# Reading an antibody interface, one design at a time

How can an antibody grip a helical surface where greasy side chains lie among charged ones? Covering the first releases water, while burying the second is costly without polar partners. That is the problem posed by our target, a nucleotide modification associated domain-containing protein.

Target sequence: METYKGYTDKLADTLAKKNAAYGDAFGKSIEKYGYIAALVRMSDKWNRLNTLMIDSNGIDNLGESIQDTLLDLAGYCVLTMAELDNEDKH

Starting antibody Fv: VH: EVQLVESGGGLVQPGGSLRLSCAASGYTISSLHLHWVRQAPGKGLEWVARVAPRSGDTSYNQKFKGRFTLSVDNSKNTAYLQMNSLRAEDTAVYYCARAGLDWWGQGTLVTVSS VL: DIQMTQSPSSLSASVGDRVTITCRSSQSSANLFGYSVLHWYQQKPGKAPKLLIYTASNLNSGVPSRFSGSGSGTDFTLTISSLQPEDFATYFCSQANDDTWTFGQGTKVEIK

Computed backbone of the complex, before any changes:
């Protein structure tokens, strides 16, 4: 059975692939618009979770959709922490 | 603990120059774009300029026609607004604010008068 | 050439009243992940502006729930559901467009 390491490895791999393909658009949005850019992106995923977990009638592959949304939210958390680390550089 | 502290305001004659400073503490100034916004006495807010401190890229309100120059010294965690050819209508409180315009300094008053 | 117009320019209202302020822009804002970069600020005399609402409808931390924002495109509304004495202030909207920022002219709210 996969445990915490399985999920964190999948998250790390996903973030690396997206960065290679599209660059750090999320981090650049934080730099331009402030940390509210992170908040609105996380809010999107949170609202999606509410739809999937609370109002789930007629949703196919519900378990996969919930996990994908959770992974995306975790990804924004990691990207935001990485941006905060860059804040400490002088 | 984030603070933005403006300084360098004061009384200046028309045609004169001033350099305003915005000293940041509690965060690294280069992590976010930084803005200057001004407010004439009894009037509304007016965006002046912003800088992207990592690249040095700037954007200005066209109204100022190259009279103002925004710069950053990342080693001092400080941004500057160089104001030249000052006019009476430039009399205002000048605020610095970081990206999102969610955190503002206290402002510094510039008075342009004979 | 972006213009933002707030309505009304000033108003007088009693404690407990519902207050509505509108902000209309000549162009749509920058798009931030599908959100309008349209913010509302409160400013009290002698103080820097304070962020109330970001991206049209998101309430900033520490702001009372009687404040709310709505709208999209070019028309936006700030609502105070039950005006309190501490809400005496001037209110501004702001918008980002490409690489420029614009403020509305402000709405002064007087209690009583």
């Amino acid at each position: 059975m996969e445990t915490y390491k399985g999920y964190t490895d999948k998250l790390a791999d996903t973030l690396a692939k997206k960065n290679a393909a599209y660059g750090d658009a999320f981090g650049k949005s934080i730099e331009k618009y402030g940390y509210i850019a992170a908040l609105v992106r996380m809010s999107d995923k949170w609202n999606r979770l509410n739809t999937l977990m609370i109002d789930s009638n007629g949703i196919d592959n519900l378990g996969e959709s919930i996990q994908d949304t959770l992974l995306d939210l975790a990804g924004y958390c990691v990207l935001t922490m990485a941006e905060l680390d860059n804040e400490d550089k002088h | 603990e984030v603070q933005l502290v403006e300084s360098g305001g004061g009384l200046v004659q028309p045609g004169g120059s001033l350099r305003l400073s915005c000293a940041a503490s509690g965060y690294t100034i280069s992590s976010l774009h930084l803005h200057w916004v001004r407010q004439a006495p009894g009037k509304g807010l007016e965006w002046v300029a912003r800088v992207a401190p990592r690249s040095g890229d700037t954007s200005y309100n066209q109204k100022f026609k190259g009279r103002f120059t925004l710069s950053v010294d990342n080693s001092k965690n400080t941004a500057y607004l160089q104001m030249n050819s000052l006019r009476a209508e430039d009399t205002a409180v000048y605020y610095c604010a970081r990206a999102g315009l969610d955190w503002w300094g206290q402002g510094t008053l510039v008075t342009v008068s004979s | 050439d972006i213009q933002m117009t707030q309505s009304p320019s000033s108003l007088s209202a009693s404690v407990g009243d519902r207050v509505t302020i509108t902000c209309r822009s000549s162009q749509s804002s920058a798009n931030l992940f599908g959100y309008s970069v349209l913010h509302w600020y409160q400013q009290k005399p002698g103080k820097a502006p304070k962020l109330l609402i970001y991206t049209a409808s998101n309430l900033n931390s520490g702001v009372p729930s009687r404040f709310s924002g709505s709208g999209s495109g070019t028309d936006f509304t700030l609502t105070i559901s039950s005006l309190q004495p501490e809400d005496f202030a001037t209110y501004f909207c702001s918008q980002a467009n490409d690489d420029t920022w614009t403020f509305g002219q402000g709405t002064k709210v007087e209690i009583k």

Every structure and binding outcome here is a computational prediction, not a measurement. H: and L: mark the antibody's heavy and light chains, and unprefixed residues belong to the target. Numbering runs sequentially along each chain. The parent sequence is the best design so far.

## Around Lys32 and Tyr33

H:Ala99 rests against Lys32 and Tyr33, while L:Asn58 grazes Val40. What should we expect from H:Ala99Ser with L:Asn58Gln?

Predicted binding is greatly impaired. No reliable bound structure emerges, so contacts cannot tell us which mutation is responsible.

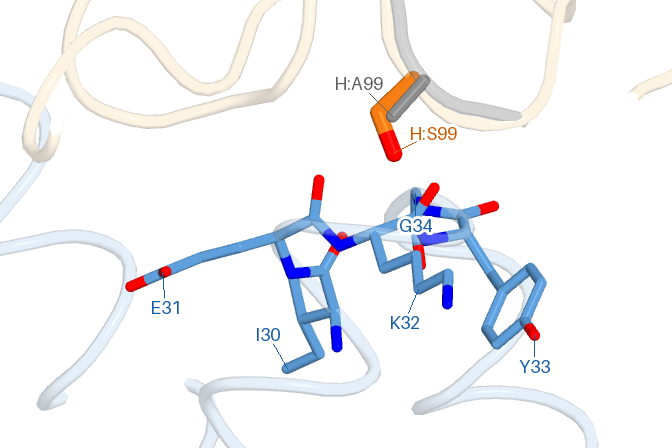
H:Ala99Ser, overlaid on the parent's pose near Lys32 and Tyr33, with the old side chain gray, the new orange and target residues blue. Each close-up shows one of several predicted models, with close polar atoms joined by dashes; the text follows the consensus of the predictions, so the two can differ.

H:Tyr27 brushes Glu87; H:His33 lies against Glu31 and Lys32, with a backbone hydrogen bond to Glu31. Would H:Tyr27Arg with H:His33Trp be preferred?

Yes, it is predicted to bind better and becomes the parent sequence. Tryptophan keeps histidine's contacts, arginine skims Glu87 and Lys89, and H:Ser31 now meets Glu31. The broader ring or the positive charge near acidic residues may help.

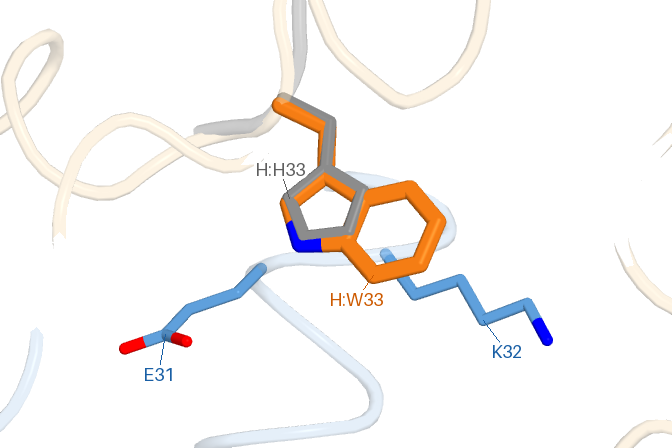
H:His33Trp beside Glu31 and Lys32.

## The hydrophobic patches and their rim

H:Arg27 skims the rim, H:Leu32 contacts Ile30, Glu31 and Tyr35, L:Phe33 covers Phe26, Ser29, Ala37 and Arg41, and L:Tyr54 meets Ile36 and Val40. Would combining H:Arg27Tyr, H:Leu32Ser, L:Phe33Leu and L:Tyr54Phe be an upgrade?

No, a large predicted downgrade, without a dependable pose. Losing leucine's hydrophobic bulk is one possible cause.

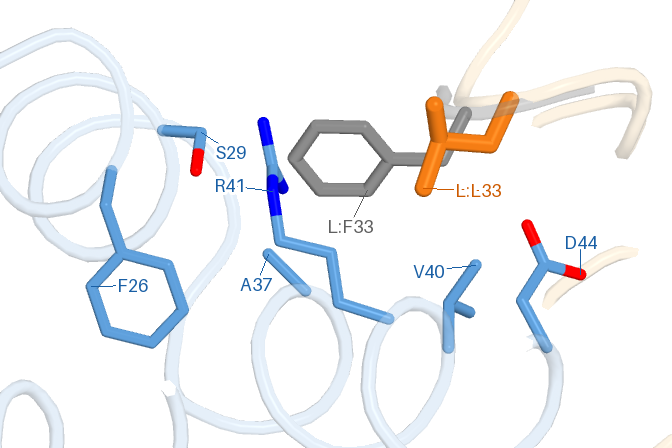
L:Phe33Leu near Phe26, Ala37 and Arg41.

H:Trp33 covers Glu31 and Lys32. L:Tyr35, L:Tyr54 and L:Thr55 surround Val40, with L:Tyr35 also hydrogen-bonding to Asp44. How should H:Trp33Ala, L:Tyr35Asn, L:Tyr54Asn and L:Thr55Trp fare together?

Binding is expected to be far weaker, and the antibody cannot be placed with confidence. Removing three rings may strip away packing, while the new tryptophan may crowd Val40.

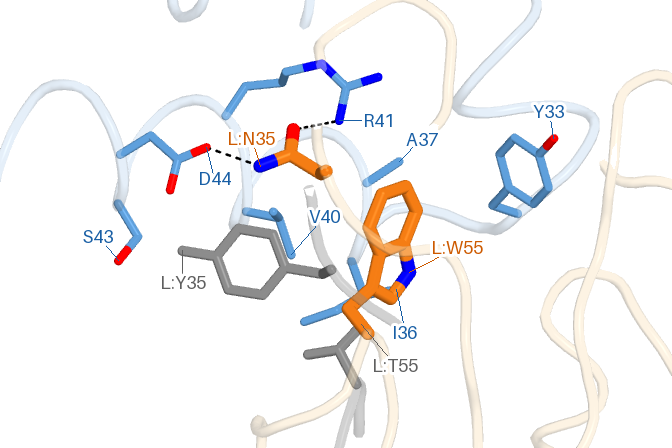
L:Thr55Trp and L:Tyr35Asn around Val40 and Asp44.

H:Thr28 only just reaches Glu87 and Lys89. Would H:Thr28Val be preferred over the parent sequence?

No, neither is predicted to bind better. Valine settles against Lys89 while L:Leu32 loses Val40, perhaps an even trade.

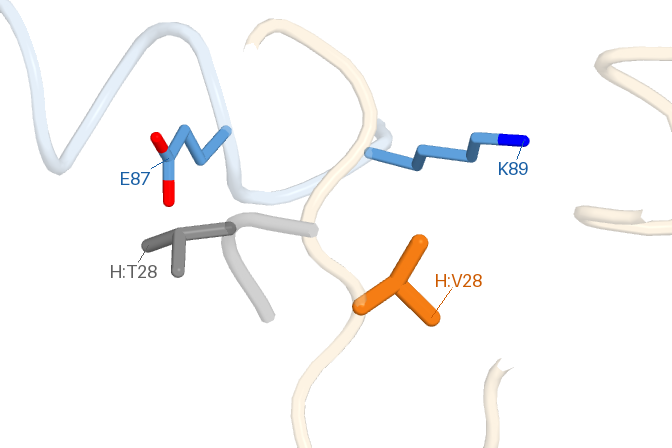
H:Thr28Val near Glu87 and Lys89, with the parent overlaid on the new pose.

## The helix from Ile36 to Asp44

The framework residue L:Tyr54 leans on Ile36 and Val40. Would L:Tyr54Arg be an upgrade?

No, a predicted downgrade. Arginine keeps Ile36 but loses Val40, and packing elsewhere loosens, although H:Arg27 gains a salt bridge to Asp88. A charged side chain probably suits this greasy patch less than a ring does.

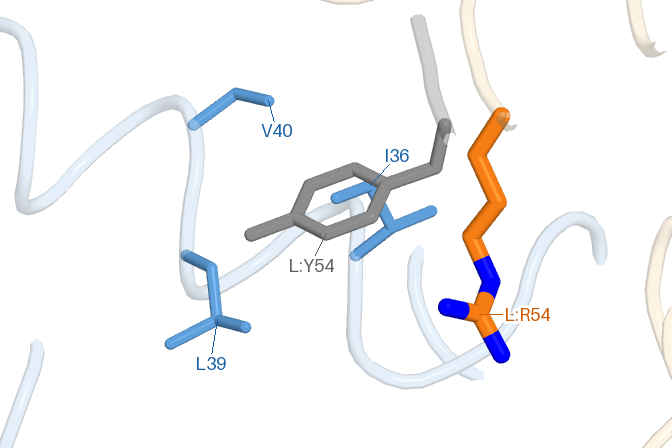
L:Tyr54Arg beside Ile36, Leu39 and Val40.

L:Phe33 spans Phe26, Ser29, Ala37 and Arg41. What should L:Phe33Asp do?

Predicted binding is comparable, so the parent sequence stays. Aspartate gives up the packing but forms a salt bridge with Arg41, which plausibly compensates.

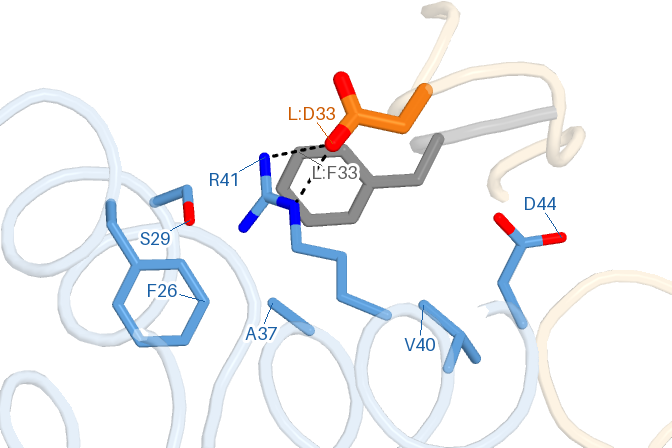
L:Phe33Asp near Phe26, Ser29 and Arg41.

L:Tyr35 touches Val40 and hydrogen-bonds to Asp44. Would L:Tyr35His be preferred?

Yes, modelled binding improves, and the mutation is carried forward. Histidine keeps both interactions and also nestles against Asp44, suggesting that a smaller polar ring fits this spot better.

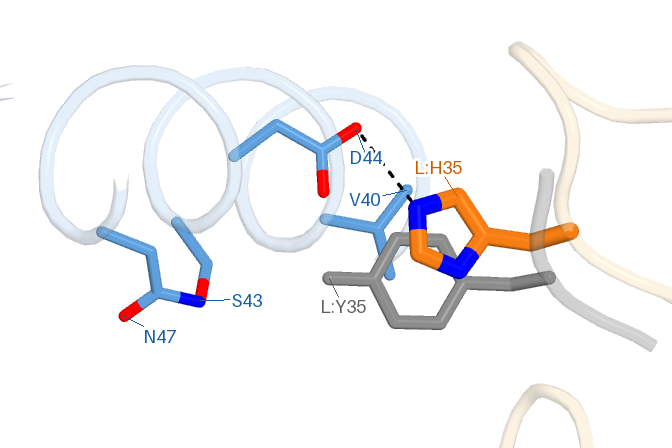
L:Tyr35His beside Val40 and Asp44.

L:Phe33 still covers its patch between Phe26 and Arg41, and L:Asn58 grazes Val40. Would swapping in L:Phe33Tyr and L:Asn58Leu be an upgrade?

No, the prediction is more of a wash. Tyrosine hydrogen-bonds to Ser29 and retains Arg41, and leucine presses on Val40. Lost contacts, including those with Phe26 and His90, may cancel these gains.

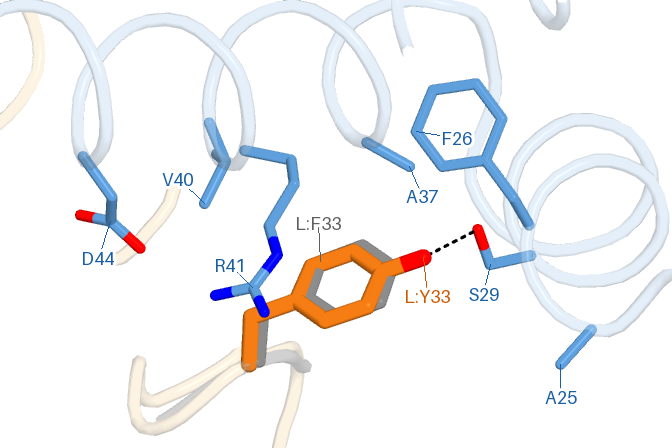
L:Phe33Tyr near Phe26, Ser29 and Arg41.

## Glu31 and its neighbours

H:Ser31 meets Glu31 and hydrogen-bonds to Glu83; H:Leu32 contacts Ile30, Glu31, Tyr35 and Glu87. H:Trp33 covers Glu31 and Lys32, and H:Gly100 brushes Lys32 and Tyr33. What should follow from H:Ser31Val, H:Leu32Ala, H:Trp33His and H:Gly100Ala?

Predicted binding falls sharply. Histidine preserves the backbone bond and H:Ala100 reaches Tyr33 and Ile36, but serine's hydrogen bond and leucine's packing vanish. Those losses probably outweigh the gain.

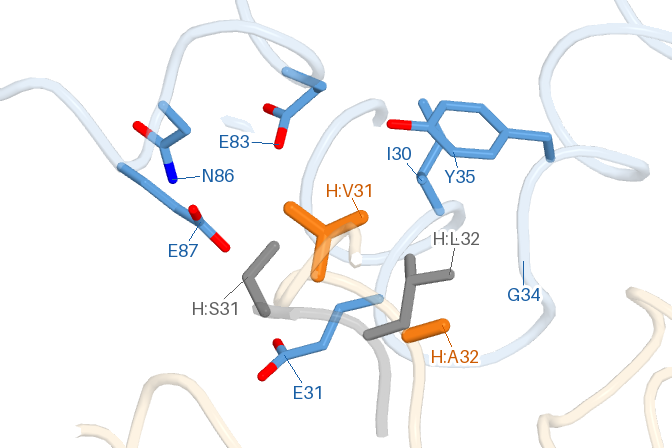
H:Ser31Val and H:Leu32Ala near Ile30, Glu31, Tyr35 and Glu83.

L:Asp98 hydrogen-bonds to Lys32 through its backbone, and L:Phe33 holds its usual patch. Would L:Phe33Tyr with L:Asp98Gly be preferred?

No, the two designs are expected to bind similarly. Tyrosine again finds Ser29, and L:Asp99 gains a salt bridge to Lys32. Glycine keeps the backbone bond, which may explain why the side chain at L:98 seems dispensable.

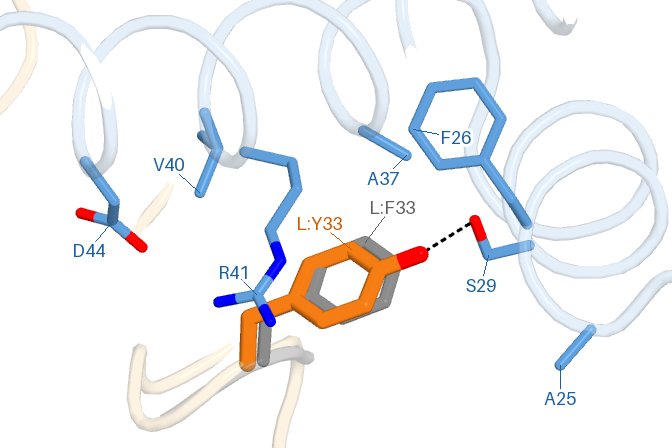
L:Phe33Tyr with Ser29, Ala37 and Arg41.

H:Arg54 forms salt bridges with Glu31 and Glu83 and touches Asn86, while L:Phe33 lies between Phe26 and Arg41. Would H:Arg54Thr with L:Phe33Ile be an upgrade?

No, a computed downgrade. Threonine scarcely reaches Glu31 and His90, and isoleucine retains only Arg41. Both seem to surrender contacts with little in return.

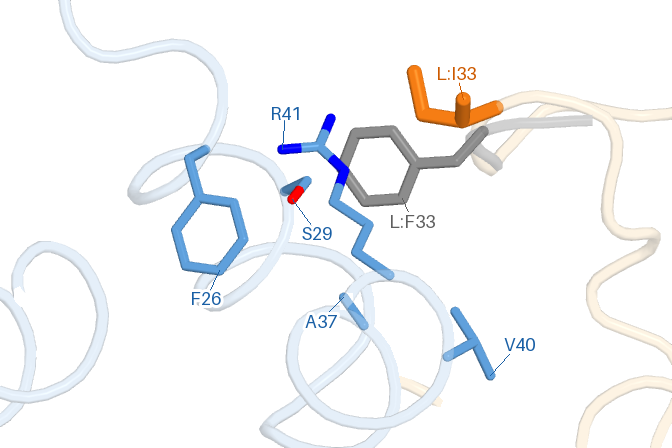
L:Phe33Ile near Phe26, Ala37 and Arg41.

H:Ser31 engages Glu31 and Glu83. L:Leu32 covers Tyr33, Ala37 and Val40, L:His35 holds Val40 and Asp44, and L:Val37 touches Tyr33. How should H:Ser31Arg, L:Leu32Gln, L:His35Phe and L:Val37Asn fare?

Binding is predicted to be much poorer. Arginine pairs with Asp24, Glu31 and Glu83 but approaches the positive Lys28, and H:Arg54 loses its bridge to Glu31. All three new light-chain residues contact Tyr33, yet the Asp44 hydrogen bond is gone. New salt bridges apparently cannot rescue a disturbed interface.

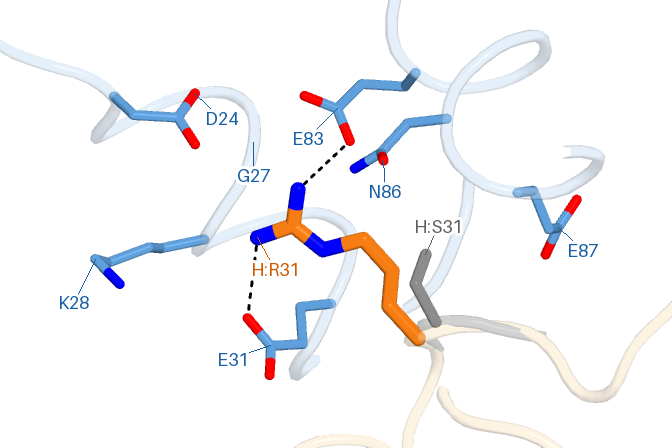
H:Ser31Arg among Asp24, Lys28, Glu31 and Glu83.

## The flanks by Val40 and His90

H:Arg27 brushes Asp88 and L:Asn58 brushes Val40; L:Leu38 and L:Thr100 make no lasting target contact. Would H:Arg27Tyr, L:Leu38Phe, L:Asn58Phe and L:Thr100Ser together be preferred?

No, predicted binding is about level. L:Phe58 lies against Val40 and Ser43, and L:Asp99 pairs with Lys32, but H:Ser31 lets go of Glu31 and Glu83. The changes may offset each other.

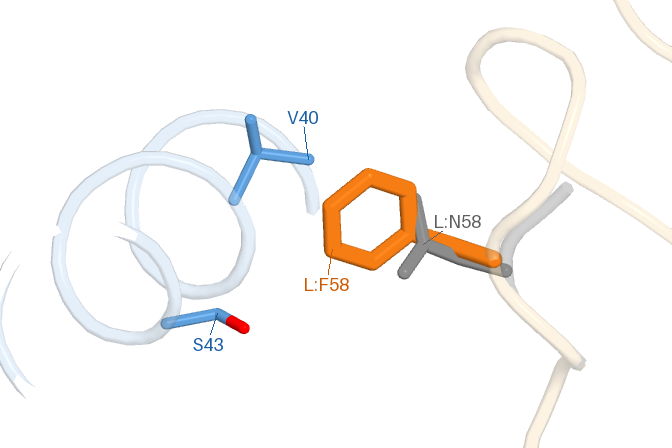
L:Asn58Phe beside Val40 and Ser43.

H:Arg54 bridges Glu31 and Glu83, L:Asn31 has no stable target partner, L:Phe33 covers its patch, and L:Asn58 grazes Val40. Would H:Arg54Tyr, L:Asn31Lys, L:Phe33Tyr and L:Asn58Leu be an upgrade?

Yes, a predicted upgrade, and all four enter the parent sequence. H:Tyr54 trades the salt bridges for contact with His90, L:Tyr33 bonds to Ser29, L:Leu58 meets Val40, and L:Asp99 pairs with Lys32. The last two mutations were neutral as a pair, so the first two probably contribute, although L:Lys31 has no persistent contact to explain a benefit.

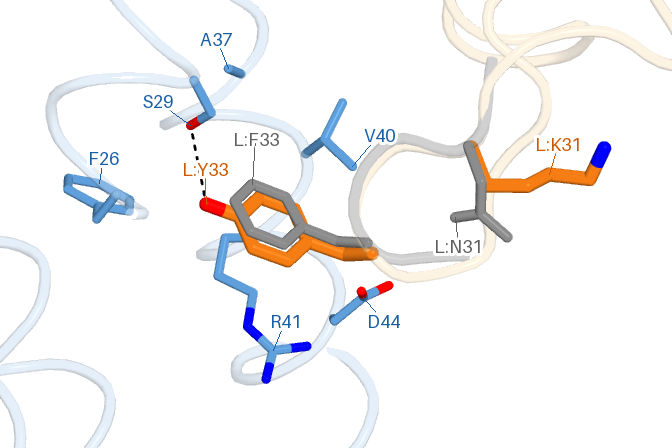
L:Phe33Tyr and L:Asn31Lys, shown with Ser29 and Arg41.

H:Arg27 now pairs with Asp88. H:Leu32 contacts Ile30, Glu31 and Tyr35, H:Ala99 meets Lys32 and Tyr33, and L:Leu58 touches Val40. What should we expect from H:Arg27Pro, H:Leu32Gly, H:Ala99Ser and L:Leu58Ile?

Modelled binding is impaired. Proline loses the salt bridge, the other three make only glancing contacts, and hydrogen bonds to Glu83 and Ser29 disappear. The interface seems to loosen broadly, with no single culprit.

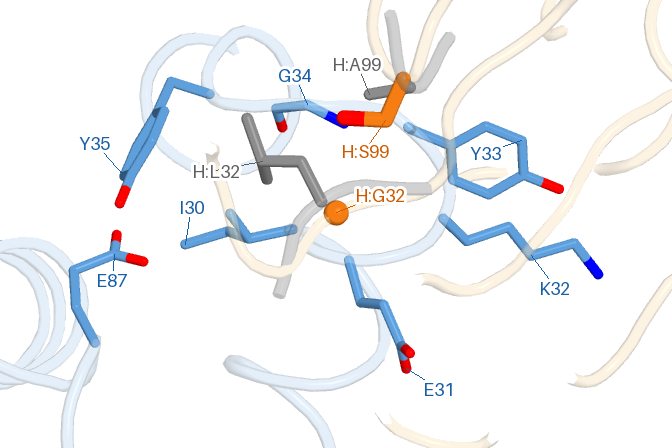
H:Ala99Ser and H:Leu32Gly along Ile30 to Tyr35.

H:Arg27 pairs with Asp88, H:Ser31 engages Glu31 and Glu83, H:Tyr54 touches His90, and L:Val37 rests on Tyr33. Would H:Arg27Asn, H:Ser31Thr, H:Tyr54Ile and L:Val37Ala be preferred?

No, the parent sequence is predicted to bind better. Threonine and isoleucine preserve their predecessors' contacts, but the Asp88 and Lys32 salt bridges go and alanine hardly reaches Tyr33. These losses may account for the decline.

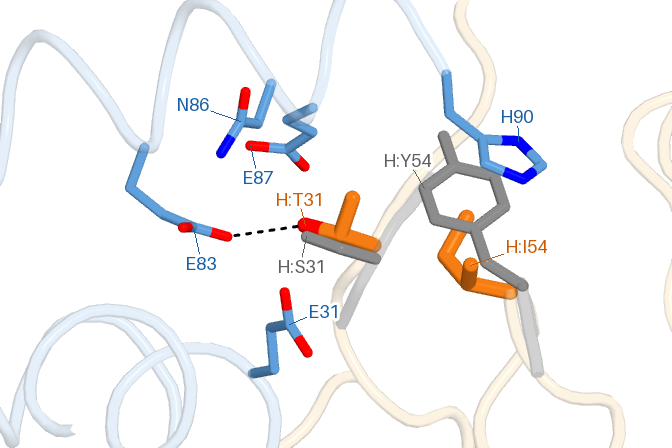
H:Ser31Thr and H:Tyr54Ile near Glu31, Glu83 and His90.

## The whole interface

The best design carries H:Tyr27Arg, H:His33Trp, H:Arg54Tyr, L:Asn31Lys, L:Phe33Tyr, L:Tyr35His and L:Asn58Leu. It is predicted to bind far better than the start, with moderate confidence in its modelled interface.

Final sequence: VH: EVQLVESGGGLVQPGGSLRLSCAASGRTISSLWLHWVRQAPGKGLEWVARVAPYSGDTSYNQKFKGRFTLSVDNSKNTAYLQMNSLRAEDTAVYYCARAGLDWWGQGTLVTVSS VL: DIQMTQSPSSLSASVGDRVTITCRSSQSSAKLYGHSVLHWYQQKPGKAPKLLIYTASLLNSGVPSRFSGSGSGTDFTLTISSLQPEDFATYFCSQANDDTWTFGQGTKVEIK

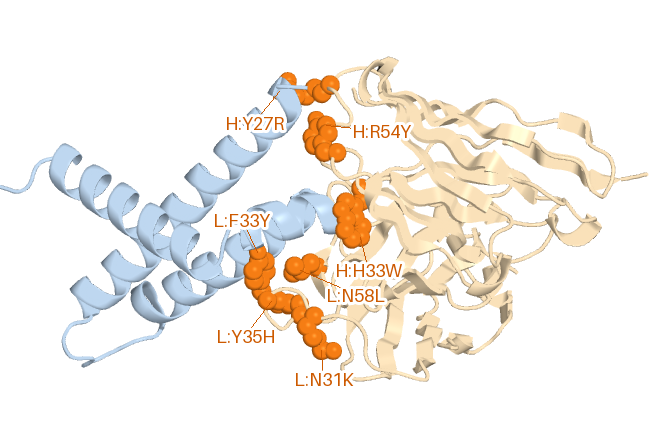
The final complex, with the target pale blue, the binder pale orange and side chains that differ from the start as orange spheres.

So what does this target want? The predictions favor hydrophobic cover for Tyr33, Ile36 and Val40, supplied by L:Leu32, L:Val37 and L:Tyr54, with a compact hydrogen-bonding ring at L:35 facing Asp44. On the heavy chain, they favor H:Leu32, H:Trp33 and H:Ala99 along Ile30 to Tyr35, a small hydroxyl at H:31 for Glu83, and H:Arg27 and H:Tyr54 near Asp88 and His90. Only the preferences at L:35 and L:54 rest on single mutations; the others are inferred from combinations.

There appears to be more freedom at H:28, L:58 and L:98, and L:33 accepts an aromatic ring or an acidic partner for Arg41. The predictions argue against arginine at L:54, shrinking H:Leu32, putting serine at H:99, and giving up several packing residues at once.